Scientist: The target is a Cof-type HAD-IIB family hydrolase from Lactobacillaceae: MADKINSLVFFDLDGTLLSSNSTVLPEVSAAVRSLKANGNIPIVCTGRAAFEVREIMAECEIDSLIATNGQYVEFNGQVKFNRTIPSLLCHQVLTYANSRDDIIGFYNYDQIAISEDQPLSRHFYQNIASSFPQVAPDFYQTNPVNQILVIAHCADQQYSDHFPELNFMITGPNSIDTVLKGNSKGKGISDLIKSEDLHVPTYAFGDGNNDLSMFEAVDYGIAMGNGNDAIKNSATYVTDTNDKLGIIKGLQKYNLI

The starting design is a minibinder of 63 residues: MILFRLYDNGDWIELDVYKPNPDTGVYFLNVYEYEGGELYESYHRFESKEEVEEFVEEFLAEH

The predicted pose of the binder on its target:
């Protein structure tokens, strides 16, 4: 069965494919659904876990995913990579976080657990409008962990200084996404392309610092109008904001729809 | 399944085996070796539980 692949189109979610209301605008989902008719394969590329994004993927008819900042990868519905943080490192990070009264979230493709129910974790999940997770500080002993979330009183460089084996990506004043050293959204993209032996043009839409690695990994980086200066300076094209149909305008710029 | 071995000098190894999609026969095995202050990683895919068990047995025999 020879469905021709003409290009790969990677989409960051928050601030990119998602509007400021954290939904996919109907016009955008319709445009993304039309990509496959022209052999342009849409791929979600996100810091979120796989289980968190299934509804968005279904609405947009996306069957390929780079989740947890590159640690978990699906292509055409098939799991290609499932990279974990070793349970021994999870233990060490939890121990260090406890010494700072910080809280750890353990994330995998299927579920999450957090180390403590404290005001810090309550405020964090309220601020992202998410249900409060199960409390299981020992989760990592029997379950895979694709990504650690550090919910910190102060997101600083001390974690990076203590754990050279891990990549700590500050995502806000109280949050750090943590994966294995060397892994990133861009690494996930490069690994997928190599694994599938694909030699087609590649495009990525992004808005923030964790999307810089995507732009390094693709042929065409497209920065959202609501993105920061770093991502815009790295982009080959700056499109309109996520709320003003920037995805559609970017896709039209490159004749992908 | 998580399997690990700790050594007296602080080195360790860990093997993580998971099936993220229970509807396939595909197993993922992640090997982590912490040796001399450095972490080494390798990633393996198998189409059966028997292949996983054989790999794990051979790996541990060498370590």
């Amino acid at each position: 069965m020879a469905d021709k692949i003409n290009s790969l189109v990677f989409f960051d979610l928050d601030g990119t494919l998602l509007s400021s209301n954290s939904t996919v605008l109907p016009e955008v989902s319709a445009a993304v659904r039309s990509l496959k008719a022209n052999g342009n394969i849409p791929i979600v590329c996100t810091g979120r876990a796989a289980f968190e994004v299934r509804e968005i993927m279904a609405e947009c008819e996306i069957d390929s995913l780079i989740a947890t900042n590159g640690q978990y990868v699906e292509f055409n519905g098939q799991v290609k990579f499932n990279r974990t943080i070793p349970s021994l490192l999870c233990h060490q990070v939890l121990t260090y976080a406890n010494s700072r009264d910080d809280i750890i979230g353990f994330y995998n493709y299927d579920q999450i657990a957090i180390s403590e129910d404290q005001p810090l974790s309550r405020h964090f999940y309220q601020n992202i409008a998410s249900s409060f997770p199960q409390v299981a500080p020992d989760f990592y002993q029997t379950n895979p962990v694709n990504q650690i979330l550090v919910i910190a009183h102060c997101a600083d460089q001390q974690y990076s200084d203590h754990f050279p084996e891990l990549n700590f990506m500050i995502t806000g004043p109280n949050s750090i996404d943590t994966v294995l050293k060397g892994n990133s959204k861009g690494k996930g993209i490069s690994d997928l392309i190599k694994s599938e032996d694909l030699h087609v043009p590649t495009y990525a839409f992004g808005d923030g610092n964790n999307d810089l690695s995507m732009f390094e990994a693709v042929d065409y980086g497209i920065a959202m109008g609501n993105g920061n200066d770093a991502i815009k300076n790295s982009a080959t094209y700056v499109t309109d904001t996520n709320d003003k149909l920037g995805i559609i305008k970017g896709l039209q710029k490159y004749n992908l729809i | 399944m998580i399997l690990f071995r700790l050594y007296d000098n602080g080195d360790w190894i860990e093997l993580d085996v998971y099936k993220p999609n229970p509807d396939t026969g595909v197993y993922f095995l992640n090997v982590y070796e912490y040796e001399g202050g450095e972490l080494y990683e390798s990633y393996h895919r198998f189409e059966s539980k028997e292949e996983v068990e054989e790999f794990v047995e051979e790996f541990l025999a060498e370590h």

Where do the two meet?

Colleague: All the structures and outcomes here are computed predictions, and none is an experimental measurement. The binder lays a four-stranded sheet across the target's V79 to L89, a stretch that runs from a strand through a loop into a helix. In the middle, binder D16, N30 and Y32 hydrogen-bond to target T84, while binder E14 bonds to the backbone of target S87 and L88. Binder F4, L6 and W12 gather around target L88. Farther out, binder F28 rests on target V79 and K80, binder Y18 reaches target P144, and binder Y34 and L39 meet target E165.

Scientist: How does the first round go, with Y32E in the binder's third strand?

Colleague: It ranks far worse than the start, which stays the running best. Y32 hydrogen-bonds to both the backbone and side chain of target T84 and leans on P86. With glutamate, the binder has no reliable placement. A shorter, charged side chain probably cannot reproduce that combination of reach and ring packing.

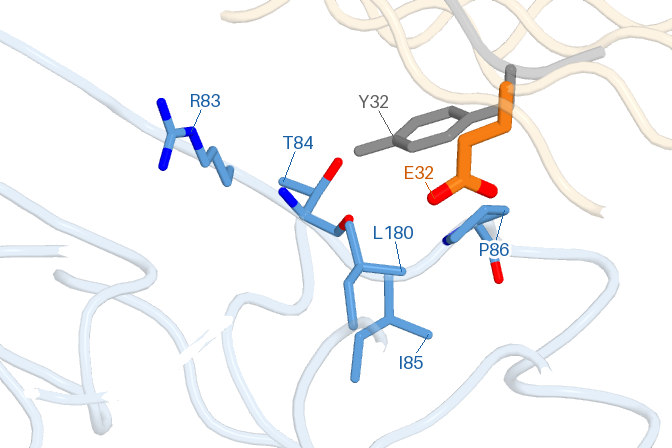
Y32E is shown with the old side chain in gray, the new one in orange, and target R83, T84, I85, P86 and L180 in blue. The close-ups each come from a single predicted structure, whose polar contacts are dashed; the discussion ignores those that don't recur across predictions.

Scientist: What about a hydrophobic residue there, Y32I?

Colleague: That also underperforms the start by a wide margin in silico, and it is dropped. The docking is uncertain, so there are no new contacts to read. Isoleucine has neither a hydroxyl for target T84 nor a flat ring for P86, which suggests that hydrophobicity alone is not enough.

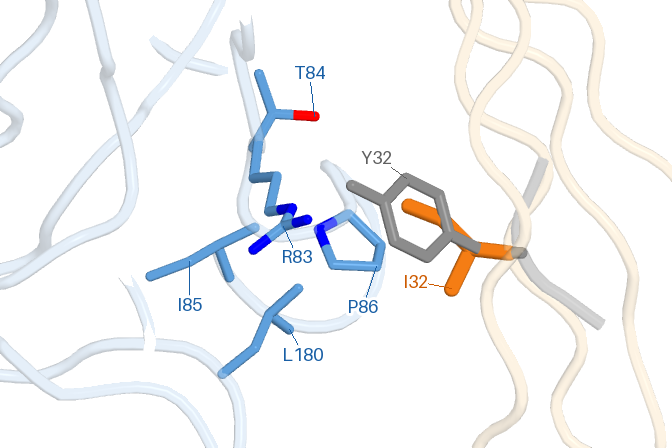
Y32I is shown beside target T84, I85 and P86.

Scientist: What does Y18W do in the second strand?

Colleague: It ranks better and becomes the running best. Tyrosine lies against target T84 and P144, whereas tryptophan leaves T84 and spreads over T142, N143 and P144. The larger ring system plausibly covers this neighbouring patch more fully. Binder E14 also gains a hydrogen bond to the side chain of target S87.

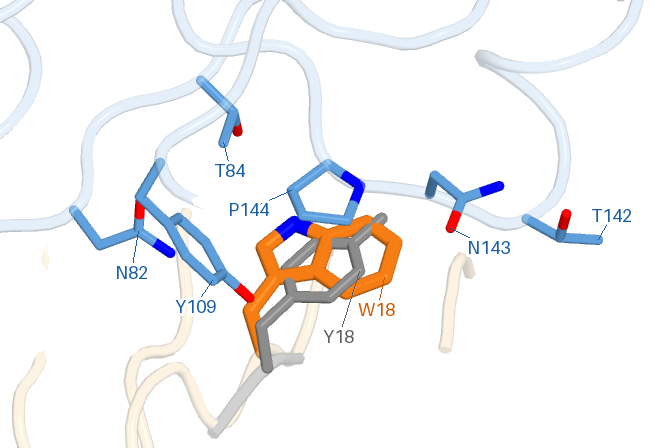
Y18W is shown with target T84, T142, N143 and P144.

Scientist: With W18 in place, how does E14R fare on the same strand?

Colleague: It is predicted to bind far worse, so E14 stays. The glutamate sits against target P86 and S87 and hydrogen-bonds to the backbone of S87 and L88, where a helix begins. Exposed backbone NH groups at a helix start generally favor a negatively charged acceptor. Arginine is a positive donor, which may be why the variant finds no dependable pose.

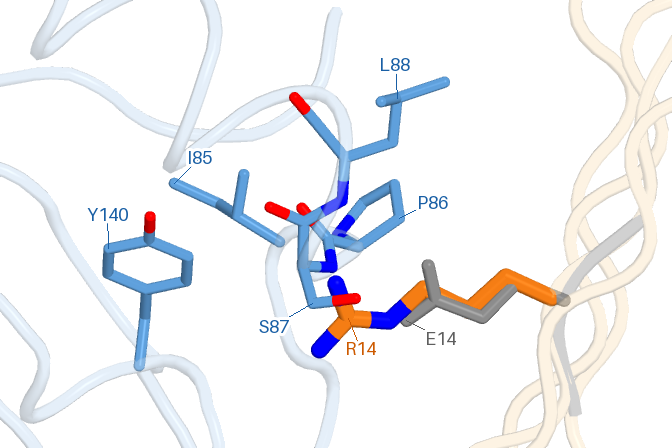
E14R is shown near target P86, S87 and L88.

Scientist: And arginine in the third strand, Y32R?

Colleague: It ranks far below the running best and is discarded, with no trustworthy arrangement on the target. Arginine has length and can donate hydrogen bonds, yet it fails as glutamate and isoleucine do. I infer that target T84 and P86 suit a hydroxyl held on a rigid aromatic ring.

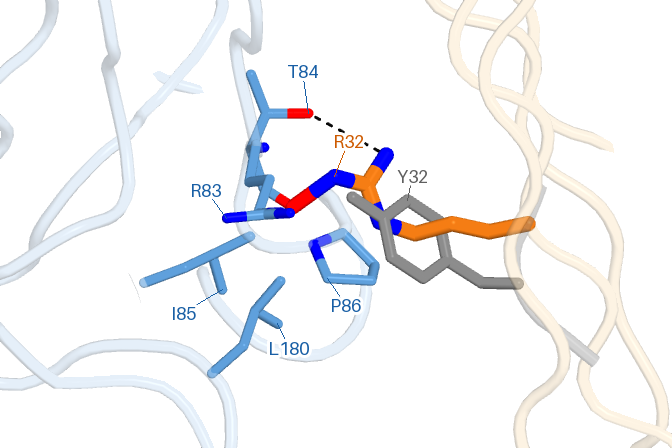
Y32R is shown with target R83, T84 and P86.

Scientist: What happens with E14Q?

Colleague: It underperforms badly in silico, and the running best holds. Glutamine keeps nearly the same shape and can still accept hydrogen bonds, but the complex is no longer predicted with confidence. That points to the negative charge as an important part of how E14 engages target S87 and L88.

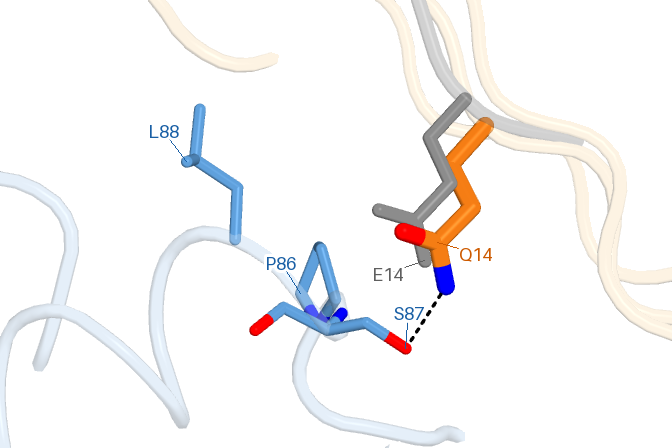
E14Q is shown against target P86, S87 and L88.

Scientist: The next round is S42E, in the fourth strand. What comes of it?

Colleague: It outperforms the running best in silico and is carried forward with Y18W. Neither serine nor glutamate keeps a lasting contact with the target. Elsewhere, binder L6 picks up packing against target L88, and binder R45 gains a hydrogen bond to the backbone of target V79. The effect may be indirect, since the contacts at position 42 don't explain it.

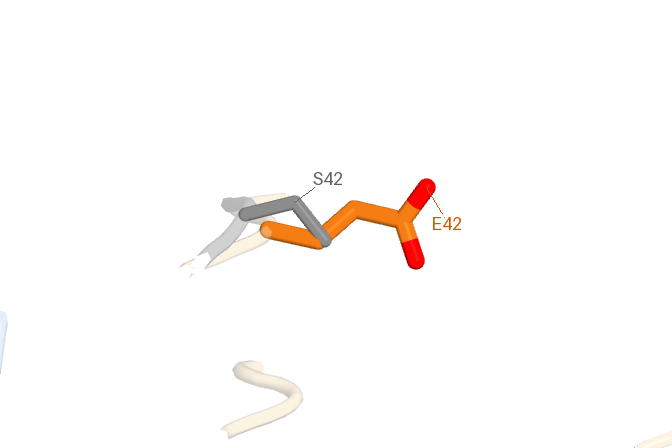
S42E is shown with no target residue near enough to be drawn.

Scientist: How about two second-strand mutations together, E14Y+W18T?

Colleague: The pair ranks far worse and is not kept. The binder cannot be placed convincingly once it lacks both the carboxylate at target S87 and L88 and the broad ring over T142 to P144. The other E14 variants suggest that losing glutamate could be enough, but this round cannot separate the two mutations.

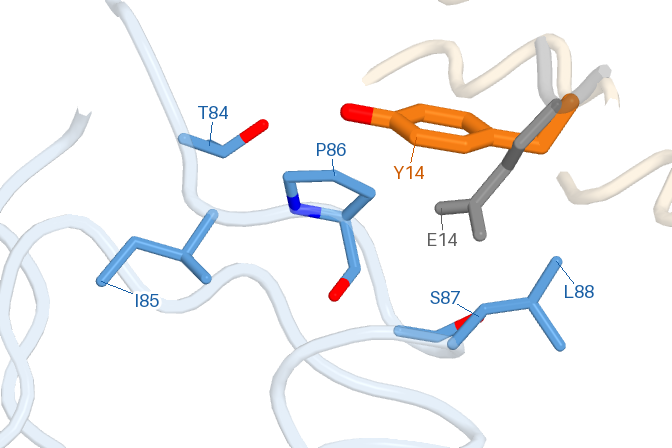
E14Y is shown with target T84, P86, S87 and L88.

Scientist: What does adding a hydroxyl through F28Y do in the third strand?

Colleague: Predicted binding is far worse, so F28 remains. Phenylalanine lies along target V79, K80, F81 and N82, while tyrosine keeps only V79 and N82. Binder P20 also loses its packing on target V79 and N82, and binder R45 loses its backbone bond to V79. Perhaps the hydroxyl finds no room or polar partner and displaces this side of the binder.

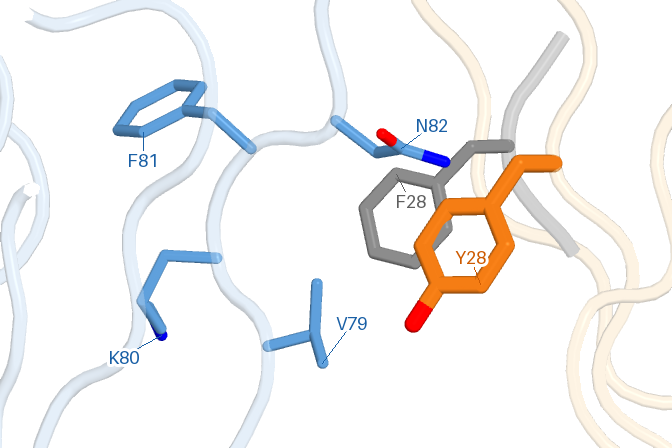
F28Y is shown alongside target V79, K80, F81 and N82.

Scientist: And W18Y, restoring the original residue now that E42 is present?

Colleague: It ranks worse, and tryptophan is retained. Tyrosine returns to target T84 and P144, giving up T142 and N143. Binder I2 gains contact with target T142, but binder R45 loses its bond to target V79. Tryptophan thus comes out ahead in both backgrounds, consistent with a benefit from covering that patch.

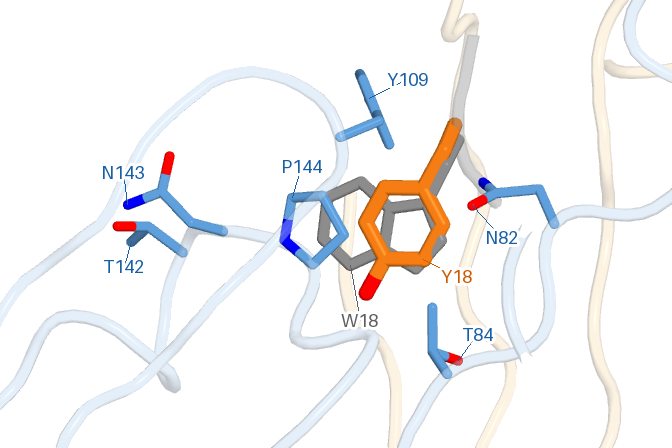
W18Y is shown among target T84, T142, N143 and P144.

Scientist: What is the result of W12I+L39H, in the second and fourth strands?

Colleague: Together they underperform heavily in silico and are set aside. In the running best, binder W12 covers target P86, L88 and L89, and binder L39 touches target E165. The variant has no credible docked structure. Shrinking the cover over that hydrophobic patch is a plausible cause, though the more polar histidine may contribute too.

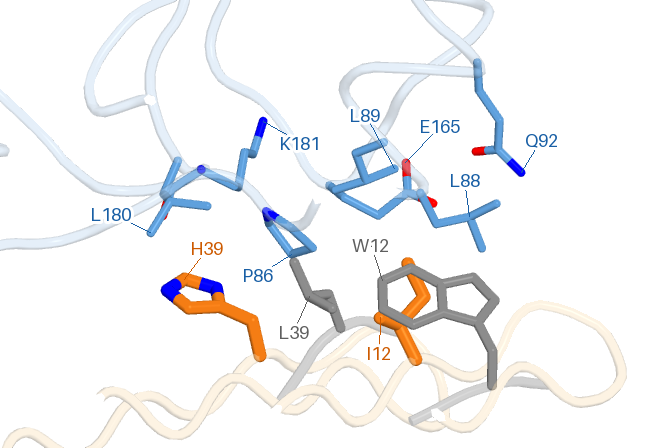
W12I+L39H is shown with target P86, L88, L89 and E165.

Scientist: How does L39M do by itself?

Colleague: It ranks about the same, so leucine stays. Methionine keeps the contact with target E165 and also reaches L89. This position seems to tolerate a longer nonpolar side chain, although the added contact brings no clear advantage.

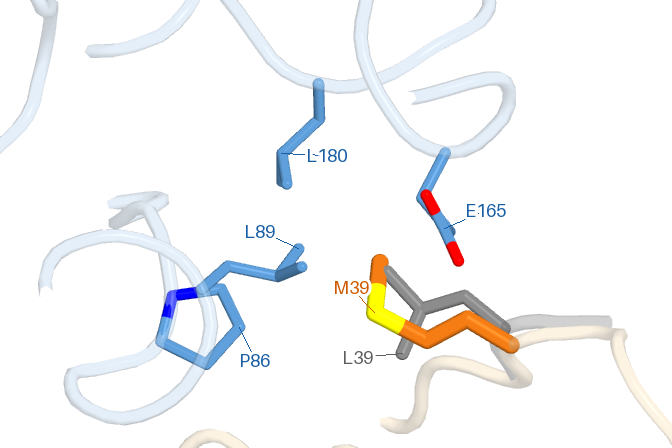
L39M is shown near target P86, L89, E165 and L180.

Scientist: What about D16N+R45W, again in the second and fourth strands?

Colleague: That design is predicted to bind far worse and is dropped. Binder D16 only grazes target T84 and P86, and asparagine just brushes T84. Binder R45 bonds to the backbone of target V79, whereas tryptophan makes no persistent contact. Binder W18 trades target T142 for N82, binder W12 loses target L89, and binder E14 loses its backbone bond to target L88. The whole sheet may shift, but neither mutation can be blamed alone.

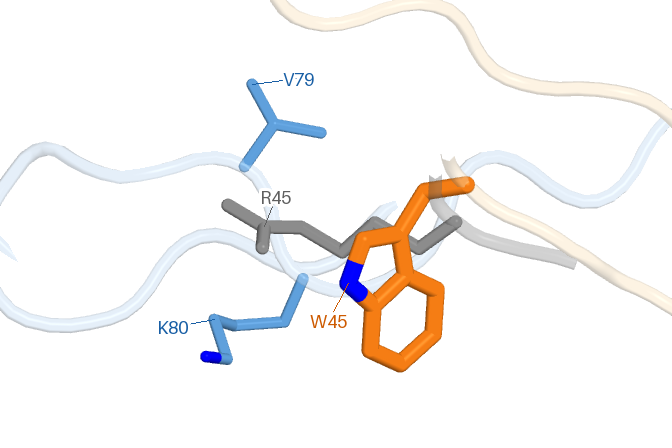
R45W is shown beside target V79 and K80.

Scientist: How does F4Q+K19Q turn out, in the first strand and a loop?

Colleague: It ranks better, and both mutations join the running best. Binder Q4 rests against target L88 as phenylalanine does, and position 19 only skims target Y109 with either residue. Elsewhere, binder D16 regains a hydrogen bond to target T84. That bond may help, but the local contacts explain little, and the credit belongs to the pair.

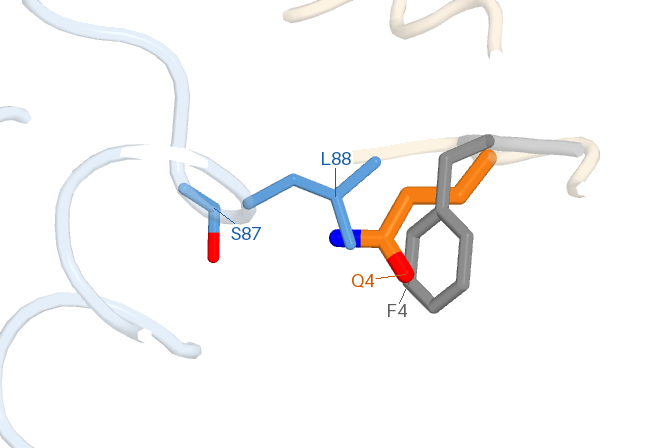
F4Q is shown next to target S87 and L88.

Scientist: What follows from N30I+Y34Q in the third strand?

Colleague: It ranks far worse, leaving the running best unchanged. Binder N30 bridges the backbone of target N82 and the side chain of T84 with hydrogen bonds. Isoleucine's side chain can make neither and settles against R83. Binder Y34 touches target E165, while glutamine holds no stable contact. Binder W12 and W18 also lose some of their packing, despite new bonds from binder Q4 and E14 to target S87. Losing the polar bridge is a likely cost, though it isn't isolated here.

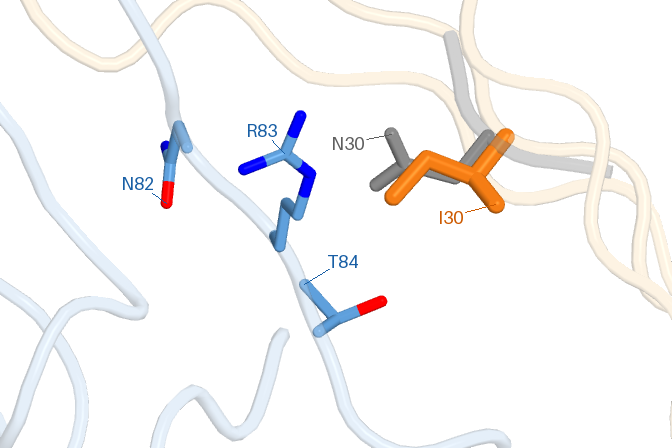
N30I is shown with target N82, R83 and T84.

Scientist: And D16H+L39F?

Colleague: It performs about equally in silico and is not adopted. Histidine preserves the hydrogen bond to target T84 and adds packing on P86. Phenylalanine extends from target E165 to P86, L89 and L180, while binder Q4 loses target L88. As with L39M, broader contact does not translate into a better ranking.

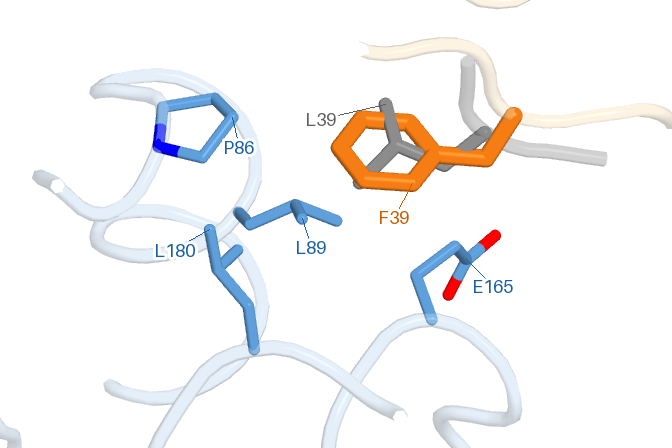
L39F is shown among target P86, L89, E165 and L180.

Scientist: What does R45K do?

Colleague: Predicted binding is essentially unchanged, and arginine stays. Lysine loses the bond to the backbone of target V79, and either residue puts a positive charge near target K80. That bond therefore seems dispensable, so its loss alone probably doesn't explain the setbacks in earlier rounds.

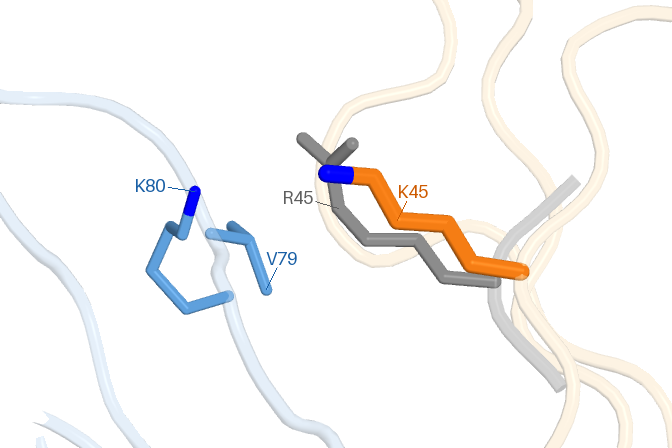
R45K is shown with target V79 and K80.

Scientist: Which design is best overall?

Colleague: It is the one carrying F4Q+Y18W+K19Q+S42E, which ranks far better than the start and has a confidently predicted interface. Its sequence is: MILQRLYDNGDWIELDVWQPNPDTGVYFLNVYEYEGGELYEEYHRFESKEEVEEFVEEFLAEH

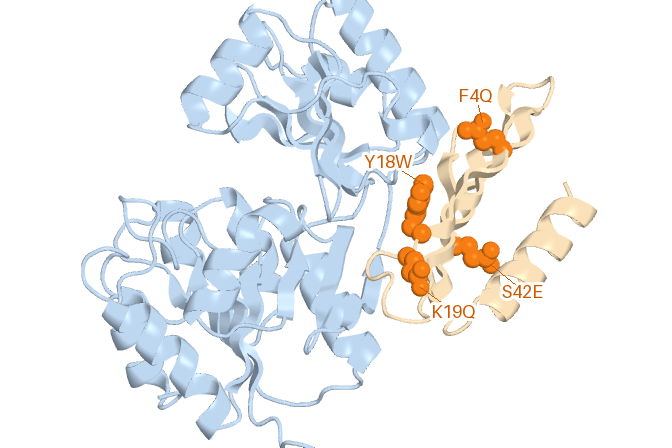
The whole final complex is shown with the target in pale blue, the binder in pale orange, and the side chains that differ from the start as orange spheres.

Scientist: So what does this target want from a binder?

Colleague: The predictions favor a precise polar centre flanked by aromatic packing. The clearest preferences are glutamate at binder position 14, for the helix start at target S87 and L88, and tyrosine at 32, for target T84 and P86. On the flanks, they favor tryptophan at 18 over target T142 to P144 and phenylalanine at 28 along target V79 to N82. Binder W12, N30 and Y34 also look worth keeping, although that evidence comes only from paired mutations.

There is more freedom at binder position 39, which accepts methionine, or phenylalanine alongside H16, and at 45, which accepts lysine. E42 and the pair Q4 and Q19 are favored for reasons the contacts leave unclear. The changes to avoid, by these predictions, are neutralizing or reversing the charge at 14, swapping Y32 for a charged or aliphatic residue, shrinking the ring at 18, and adding a hydroxyl at 28.